# An antibody against a DUF2007 domain from Methylocystaceae

The antibody covers a mostly helical surface of this DUF2007 domain-containing protein from Methylocystaceae. One helix presents a largely nonpolar face, and beside it lie several glutamates and an exposed histidine. All structures and effects described here come from a structural model and are plausible but untested predictions.

Target: MQEILRSNDAVLLSFVQATLTAEGVEHMVVDANMSVMQGSLGILAARVLVPDDQEARARRVLSESGIAHELRPPTP

Starting antibody: VH: QVQLVQSGAEVKKPGSSVKVSCKASGGTFNKYIVSWVRQAPGQGLEWMGGIILLNGFANYAQKFQGRVTITADESTSTAYMELSSLRSEDTAVYYCARTHLRLRHGKQIWGQGTMVTVSS VL: DIQMTQSPSTLSASVGDRVTITCRASRDIRKLLAWYQQKPGKAPKLLIYLADRLESGVPSRFSGSGSGTEFTLTISSLQPDDFATYYCQQGGYYLTWTFGGGTKVEIK

Here is the predicted structure of the unmutated complex.
Amino acid sequence: MQEILRSNDAVLLSFVQATLTAEGVEHMVVDANMSVMQGSLGILAARVLVPDDQEARARRVLSESGIAHELRPPTP
Amino acid sequence: QVQLVQSGAEVKKPGSSVKVSCKASGGTFNKYIVSWVRQAPGQGLEWMGGIILLNGFANYAQKFQGRVTITADESTSTAYMELSSLRSEDTAVYYCARTHLRLRHGKQIWGQGTMVTVSS
Amino acid sequence: DIQMTQSPSTLSASVGDRVTITCRASRDIRKLLAWYQQKPGKAPKLLIYLADRLESGVPSRFSGSGSGTEFTLTISSLQPDDFATYYCQQGGYYLTWTFGGGTKVEIK
Repeated sequence: MQEILRSNDAVLLSFVQATLTAEGVEHMVVDANMSVMQGSLGILAARVLVPDDQEARARRVLSESGIAHELRPPTP
Repeated sequence: QVQLVQSGAEVKKPGSSVKVSCKASGGTFNKYIVSWVRQAPGQGLEWMGGIILLNGFANYAQKFQGRVTITADESTSTAYMELSSLRSEDTAVYYCARTHLRLRHGKQIWGQGTMVTVSS
Repeated sequence: DIQMTQSPSTLSASVGDRVTITCRASRDIRKLLAWYQQKPGKAPKLLIYLADRLESGVPSRFSGSGSGTEFTLTISSLQPDDFATYYCQQGGYYLTWTFGGGTKVEIK
């Protein structure tokens, strides 16, 4: 599994999940319950993970949707 | 040949609510975002909110938060916008527009507009 | 929220003129900017998307440029059909749109 995006923006996360689902890209969100602390500390972002063999496809799809700038850089 | 057909004009009293429908005729429904935009007479375009049809996630302009509800019904290929606590400044033409999730552009389609008049 | 400042608000021009309309975003929106044309009683019509890409069926006299915070719509030689109101719109925050205040292009 590769982390392609990390955010605490619910609008972005919903958009990403819907876009990957509509294009048939498998994905998992390691979600805000790991980052949700009652407002006093909370800053851990939700992480969008994809299978290693779908990373290139996921990145292409999300780049075409206009959010390339939100993606984590690929590992060298 | 996909078209967005909106419900007919409405006249409302202050304090009431209005619910405008936007039906997609033909084509696939769920790979799109539906956005709602209004225009008061002689004024510019104002975004109210939008909905991801696939999962029902809606987001609203801060100005309308708490007064607007946007929903969709896949079985009828229809999106809805409900605006409550109407005031005279809500008199406007209300448009729906559809954009593709992945492409965000291209094949953008607009409804014909629905005039909502709020008068005492 | 991102604010879009559009200028001028009104522009008088003659057929054949080069017309330039500008739009400024309060933050970097990269190229996630669209231009629309609207005639009275009609829904807006998309002209330009991604700052500089022409929508299908739009005449080549329309062009867009810019990135970041400054954007321009140009009509190279104004035609009678181009007398309308023009809006810029940012859409870089996924579901969220913000329109500029509009530019009415009137016949001189």

Residues are numbered sequentially along each chain, without a standard antibody scheme. Each trial is compared with the current lead, initially the starting antibody.

## The loops around the helical face

Trial 1 puts alanine in place of light-chain Leu32, which touches the target's His69, and tyrosine in place of light-chain Leu95, which touches its Val11. Predicted affinity decreases. Tyr95 reaches target Val11 and Phe15, but Ala32 only grazes Gly66, and the heavy chain loses contacts with target Ala18 and Ala22. Either the lost bulk or the added ring could be responsible.

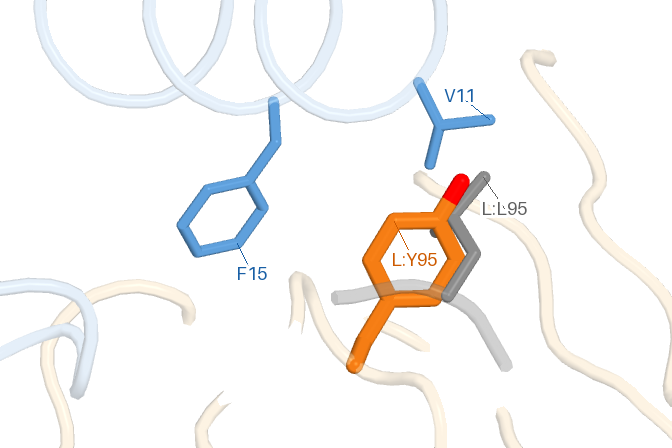
Tyrosine in place of light-chain Leu95 near target Val11 and Phe15, with the old side chain gray, the new one orange and target residues blue. Throughout, dashed lines are the polar contacts of just the one model drawn; the text follows the consensus of the predictions, so the two can differ.

Trial 2 tests phenylalanine in place of heavy-chain His105, which has no lasting contact with the target. Predicted affinity is essentially unchanged. The new ring also stays clear of the target, which probably explains the indifference.

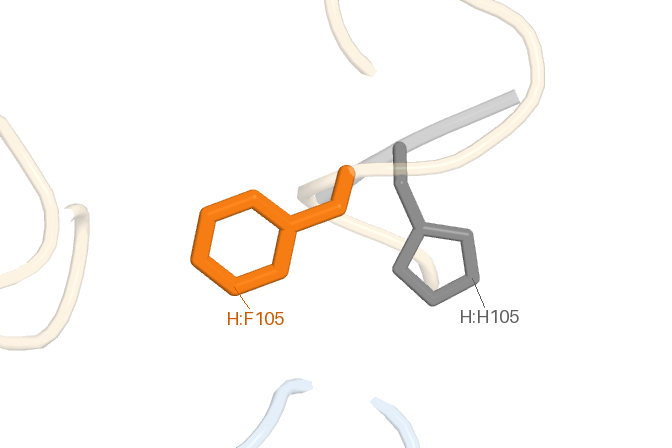
Phenylalanine in place of heavy-chain His105, with no target residue near enough to draw.

Trial 3 combines serine in place of heavy-chain Asn55, a hydrogen-bond partner of target Ser14, with isoleucine in place of heavy-chain Phe57, which rests against target Val11 and Ser14. The pair decreases predicted affinity. Ser55 keeps the hydrogen bond, while Ile57 no longer reaches Val11, suggesting that the broad ring covers this helix better.

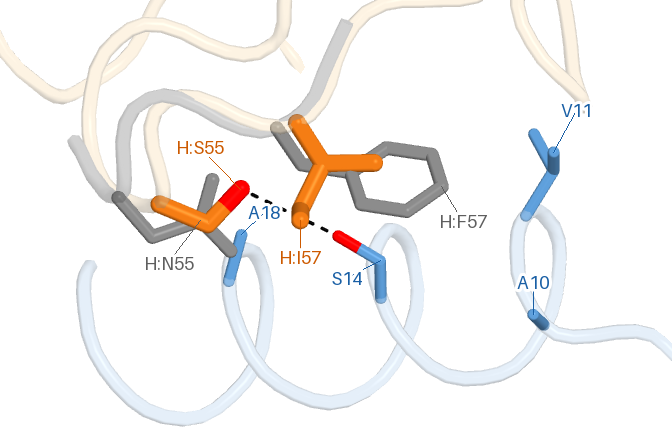
Serine and isoleucine in place of heavy-chain Asn55 and Phe57, near target Val11 and Ser14.

In trial 4, leucine goes in place of heavy-chain Arg104, which hydrogen-bonds to the backbone of target Ser65. Predicted affinity holds steady. Leu104 lies against target Glu64, and heavy-chain Lys31 gains a salt bridge to target Glu23, perhaps offsetting the lost bond.

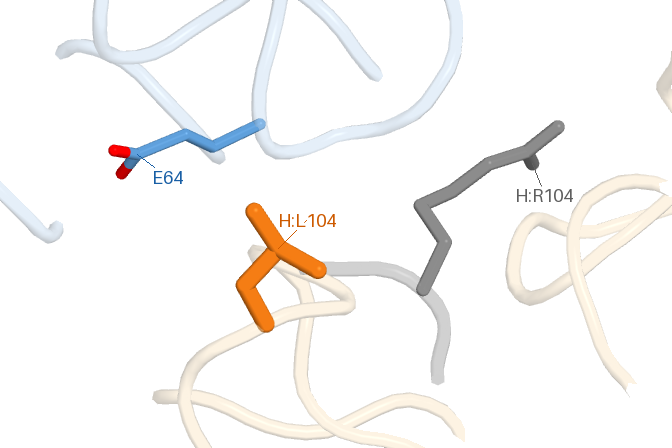
Leucine in place of heavy-chain Arg104 beside target Glu64, with the old binder overlaid on the new pose.

## Phe15 and its surroundings

Trial 5 places aspartate where heavy-chain Leu101 meets the target's Phe15 and Ala18. Predicted affinity decreases sharply, and the model cannot settle on a reliable complex. Burying a carboxylate against these nonpolar residues would probably cost it its water and offer little in return.

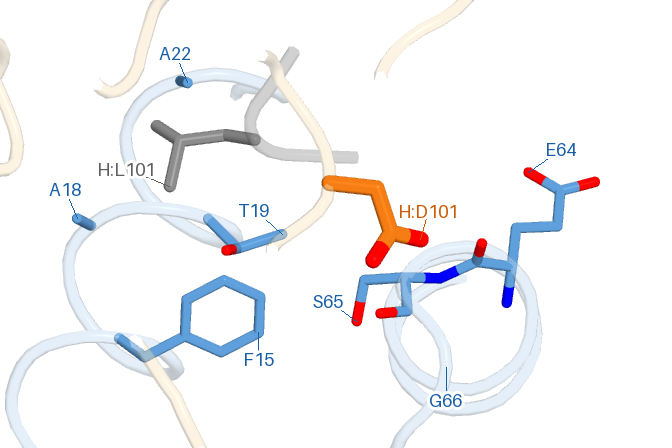
Aspartate in place of heavy-chain Leu101, overlaid on the earlier design's pose near target Phe15, Ala18 and Thr19.

Trial 6 has valine in place of heavy-chain Arg102, which touches target Val61, forms salt bridges with Glu23 and Glu64, and bonds backbone to backbone with Ser65. It also has threonine in place of light-chain Tyr94, which touches target Leu12, Phe15 and Ile67 and hydrogen-bonds to Glu70. Predicted affinity stays about level. Val102 retains only contact with Glu23, and Thr94 loses touch with the target. Heavy-chain Arg104 takes over the salt bridge to Glu64, but the contacts do not fully explain this tolerance.

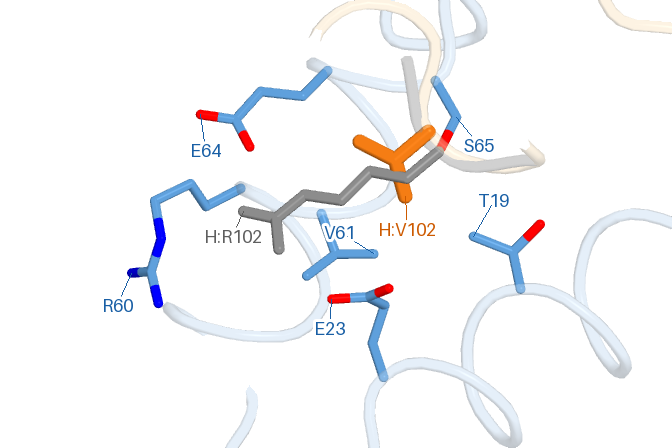
Valine in place of heavy-chain Arg102, near target Glu23, Val61 and Glu64.

Trial 7 isolates serine in place of heavy-chain Asn55, the partner of target Ser14. There is no appreciable change in predicted affinity. This time the hydrogen bond disappears, so it seems dispensable, and the Phe57 mutation becomes the likelier cause of the decrease in trial 3.

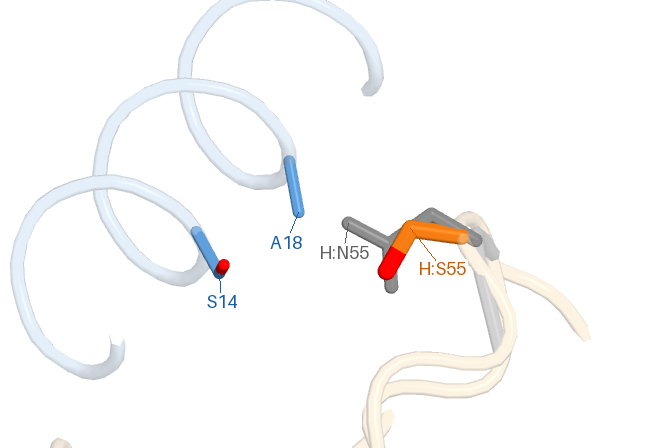
Serine in place of heavy-chain Asn55, near target Ser14 and Ala18.

Trial 8 tries leucine in place of light-chain Tyr94, whose contacts run from target Leu12 to Glu70. Predicted affinity is much the same. Leu94 settles against target Val11 and Leu12, and light-chain Tyr93 also reaches Leu12. This nonpolar contact may compensate for the ring and its hydrogen bond.

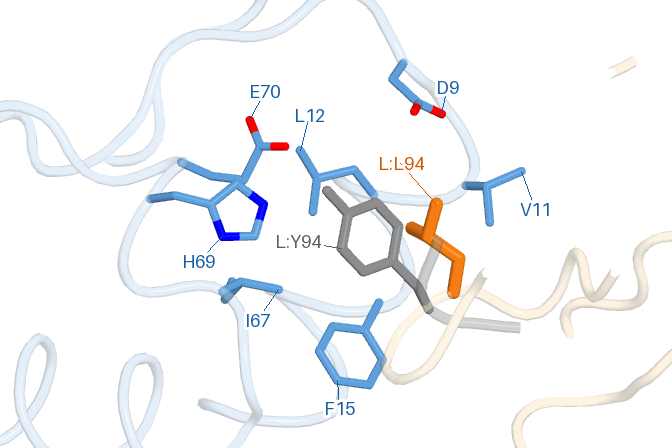
Leucine in place of light-chain Tyr94, near target Val11, Leu12, Phe15 and Glu70.

Trial 9 introduces proline in place of heavy-chain Ile33 and methionine in place of heavy-chain Leu101. Both original residues touch target Phe15, and Leu101 also meets Ala18. A large decrease in predicted affinity follows, with no dependable placement of the antibody. Proline may distort the backbone, or flexible methionine may fit less snugly; the trial cannot separate them.

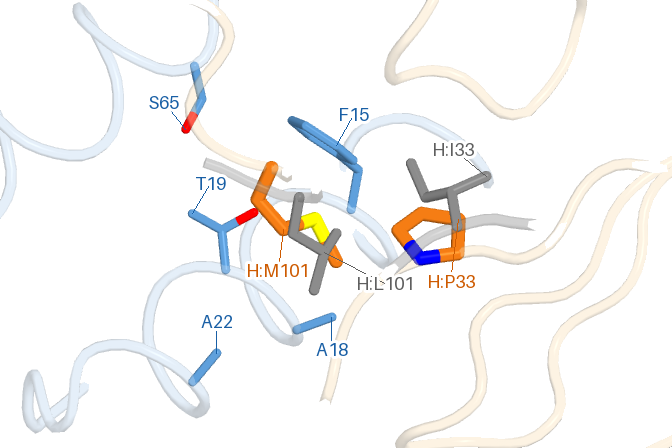
Proline and methionine in place of heavy-chain Ile33 and Leu101, near target Phe15 and Ala18.

## The His69 edge and the third loops

Trial 10 puts tyrosine in place of light-chain Arg30, which lies against the target's His69. Predicted affinity increases, and this design becomes the current lead. Tyr30 touches the same histidine, and a neutral aromatic ring may suit it better than a flexible, charged chain. The heavy-chain third loop also gains backbone hydrogen bonds to target Glu64 and Ser65, though these appear in unimproved variants too.

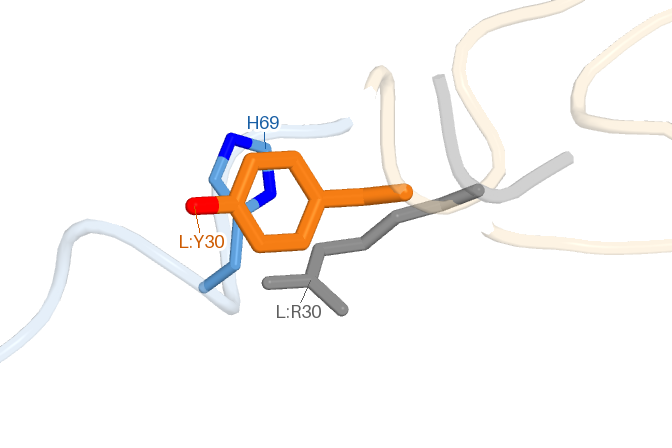
Tyrosine in place of light-chain Arg30, beside target His69.

Trial 11 pairs histidine in place of heavy-chain Leu103, which touches target Ser65 and bonds backbone to backbone with Glu64, with tyrosine in place of light-chain Gly92, which makes no stable contact. Together they increase predicted affinity, and both enter the current lead. His103 only brushes Glu64, while Tyr92 meets target His69 as light-chain Leu32 leaves it. Heavy-chain Arg104 now reaches target Phe15. Better coverage of His69 or a resettled heavy-chain loop could explain the gain.

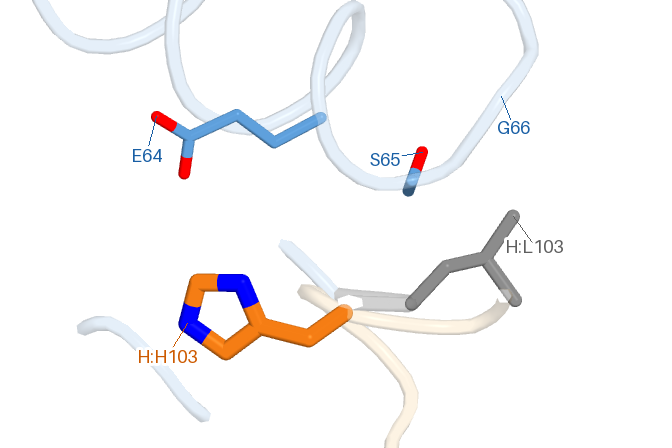
Histidine in place of heavy-chain Leu103, near target Glu64, Ser65 and Gly66.

Trial 12 uses phenylalanine in place of heavy-chain Leu101, now touching target Phe15, Ala18 and Thr19, and serine in place of light-chain Tyr30, beside target His69. Predicted affinity decreases steeply. Ser30 still touches His69 and Phe101 extends to target Ala22, but heavy-chain Arg102 loses its backbone bond to Ser65 and Arg104 leaves Phe15. The larger ring may crowd the loop, although the loss of Tyr30 could also contribute.

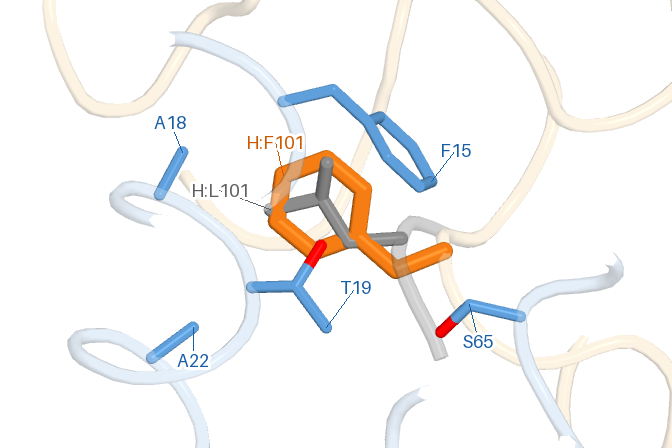
Phenylalanine in place of heavy-chain Leu101, near target Phe15, Ala18, Thr19 and Ala22.

Trial 13 sets tyrosine in place of heavy-chain Arg102, the salt-bridge partner of target Glu23 and Glu64, and phenylalanine in place of light-chain Tyr92, next to target His69. Predicted affinity hardly moves. Phe92 loses the histidine, while Tyr102 still touches target Glu23, Val61 and Glu64 and hydrogen-bonds to the last. Heavy-chain Arg104 again supplies a salt bridge to Glu64, which may cushion the change.

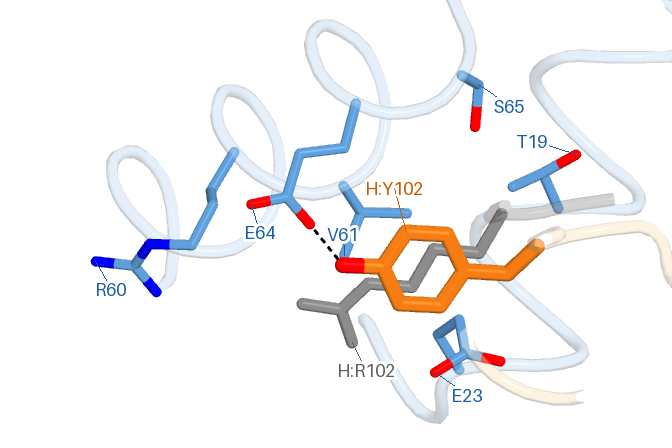
Tyrosine in place of heavy-chain Arg102, near target Glu23, Val61 and Glu64.

Trial 14 brings histidine in place of light-chain Tyr93 and serine in place of light-chain Thr96, neither of which consistently touches the target. The result is an increase in predicted affinity, and the current lead takes both mutations. His93 just reaches target Val11, and Ser96 stays out of contact. Light-chain Tyr94 moves its hydrogen bond from target Glu70 to Asp9, so the benefit may come indirectly from loop shape.

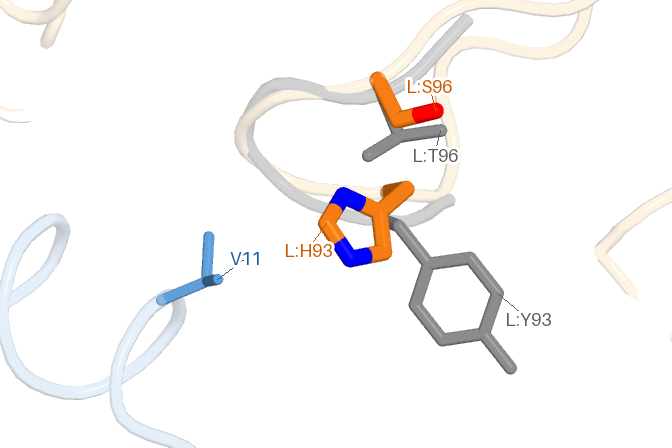
Histidine and serine in place of light-chain Tyr93 and Thr96, near target Val11.

## The heavy-chain second and third loops

Trial 15 has valine in place of heavy-chain Ile52, which touches target Ser14 and Phe15, and glutamine in place of heavy-chain Arg104, which touches Phe15 and hydrogen-bonds to the Ser65 backbone. Predicted affinity decreases greatly. Val52 only skims target Ala18 and Gln104 lies against Glu64, so both abandon Phe15, a plausible cause. Leucine was tolerated at heavy-chain 104 before that position reached Phe15, so neither mutation can be singled out.

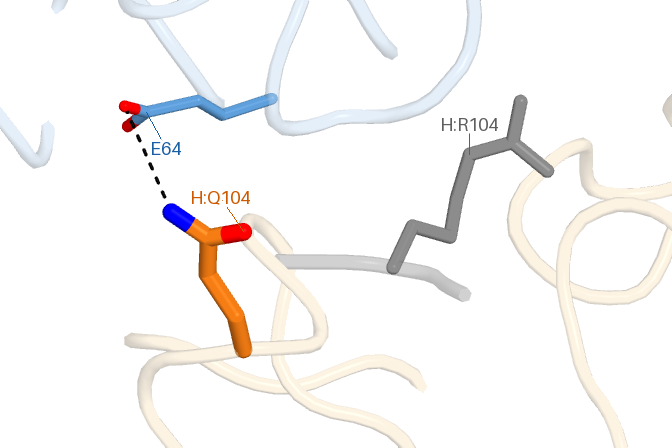
Glutamine in place of heavy-chain Arg104 beside target Glu64, with the old binder overlaid on the new pose.

Trial 16 examines aspartate in place of heavy-chain Asn59, which touches target Val11. Predicted affinity remains comparable. Asp59 keeps only a faint contact, and light-chain Tyr94 regains a hydrogen bond to target Glu70. This position may be exposed enough to accommodate a charge.

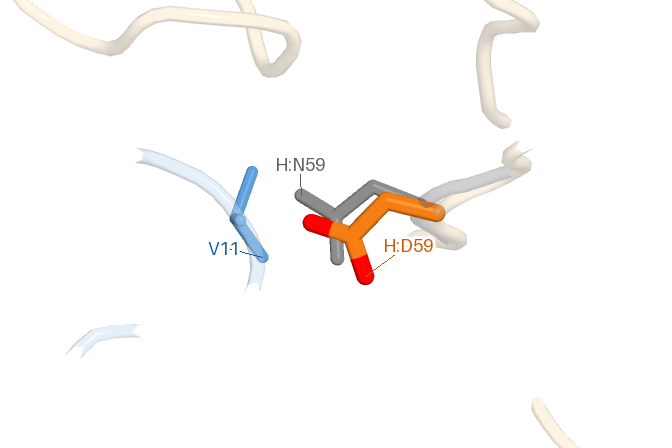
Aspartate in place of heavy-chain Asn59, near target Val11.

Trial 17 puts arginine in place of heavy-chain His103, which lightly touches target Glu64. The mutation strongly decreases predicted affinity. Arg103 bonds to Glu64 through its backbone but forms no salt bridge, while heavy-chain Arg102 loses contact with Glu64 and its backbone bond to Ser65. Adding a positive charge between two arginines may unsettle the loop.

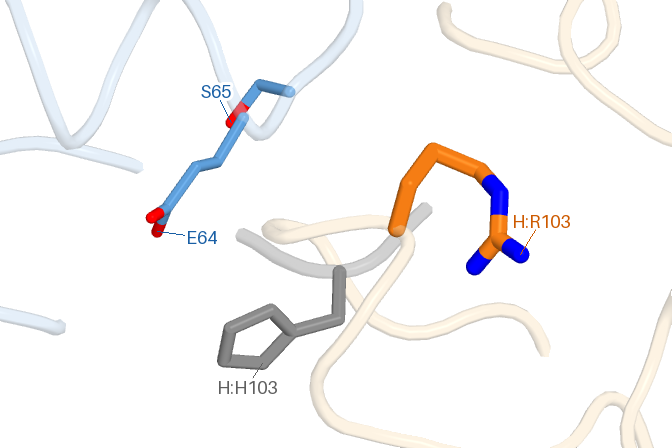
Arginine in place of heavy-chain His103, near target Glu64 and Ser65.

## The whole interface

The best design is the lead from trial 14, carrying heavy-chain His103 and light-chain Tyr30, Tyr92, His93 and Ser96. Its predicted affinity is far higher than that of the starting antibody, and its interface is modelled with confidence.

Final antibody: VH: QVQLVQSGAEVKKPGSSVKVSCKASGGTFNKYIVSWVRQAPGQGLEWMGGIILLNGFANYAQKFQGRVTITADESTSTAYMELSSLRSEDTAVYYCARTHLRHRHGKQIWGQGTMVTVSS VL: DIQMTQSPSTLSASVGDRVTITCRASRDIYKLLAWYQQKPGKAPKLLIYLADRLESGVPSRFSGSGSGTEFTLTISSLQPDDFATYYCQQGYHYLSWTFGGGTKVEIK

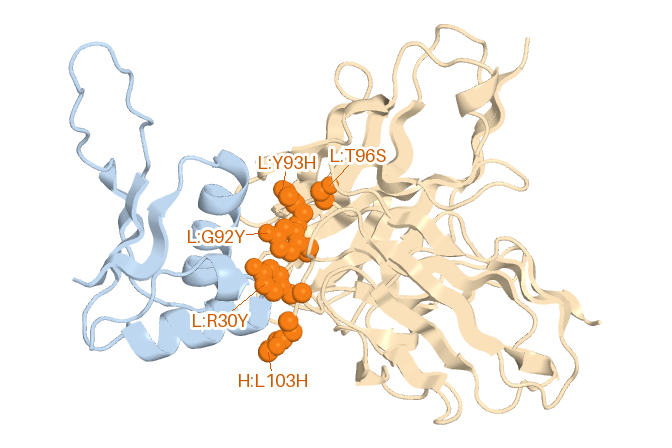
The final complex, with the target pale blue, the antibody pale orange and the mutated side chains as orange spheres.

The predictions favor close nonpolar coverage of the target's Phe15 and its helix, with leucine at heavy-chain 101, isoleucines at heavy-chain 33 and 52, and an aromatic ring at heavy-chain 57 over target Val11. Only position 101 among these was mutated alone. At the target's His69 they favor tyrosine at light-chain 30, with the evidence for light-chain Tyr92 less clear.

Heavy-chain Arg102 and Arg104 suit the surface around target Glu23, Glu64 and Ser65, though the salt bridges of Arg102 appear replaceable. Heavy-chain 55, 59 and 105 and light-chain 94 tolerate the substitutions tried. The changes to avoid are a negative charge at heavy-chain 101, arginine at heavy-chain 103 and, more tentatively, anything that crowds or uncovers the target's Phe15.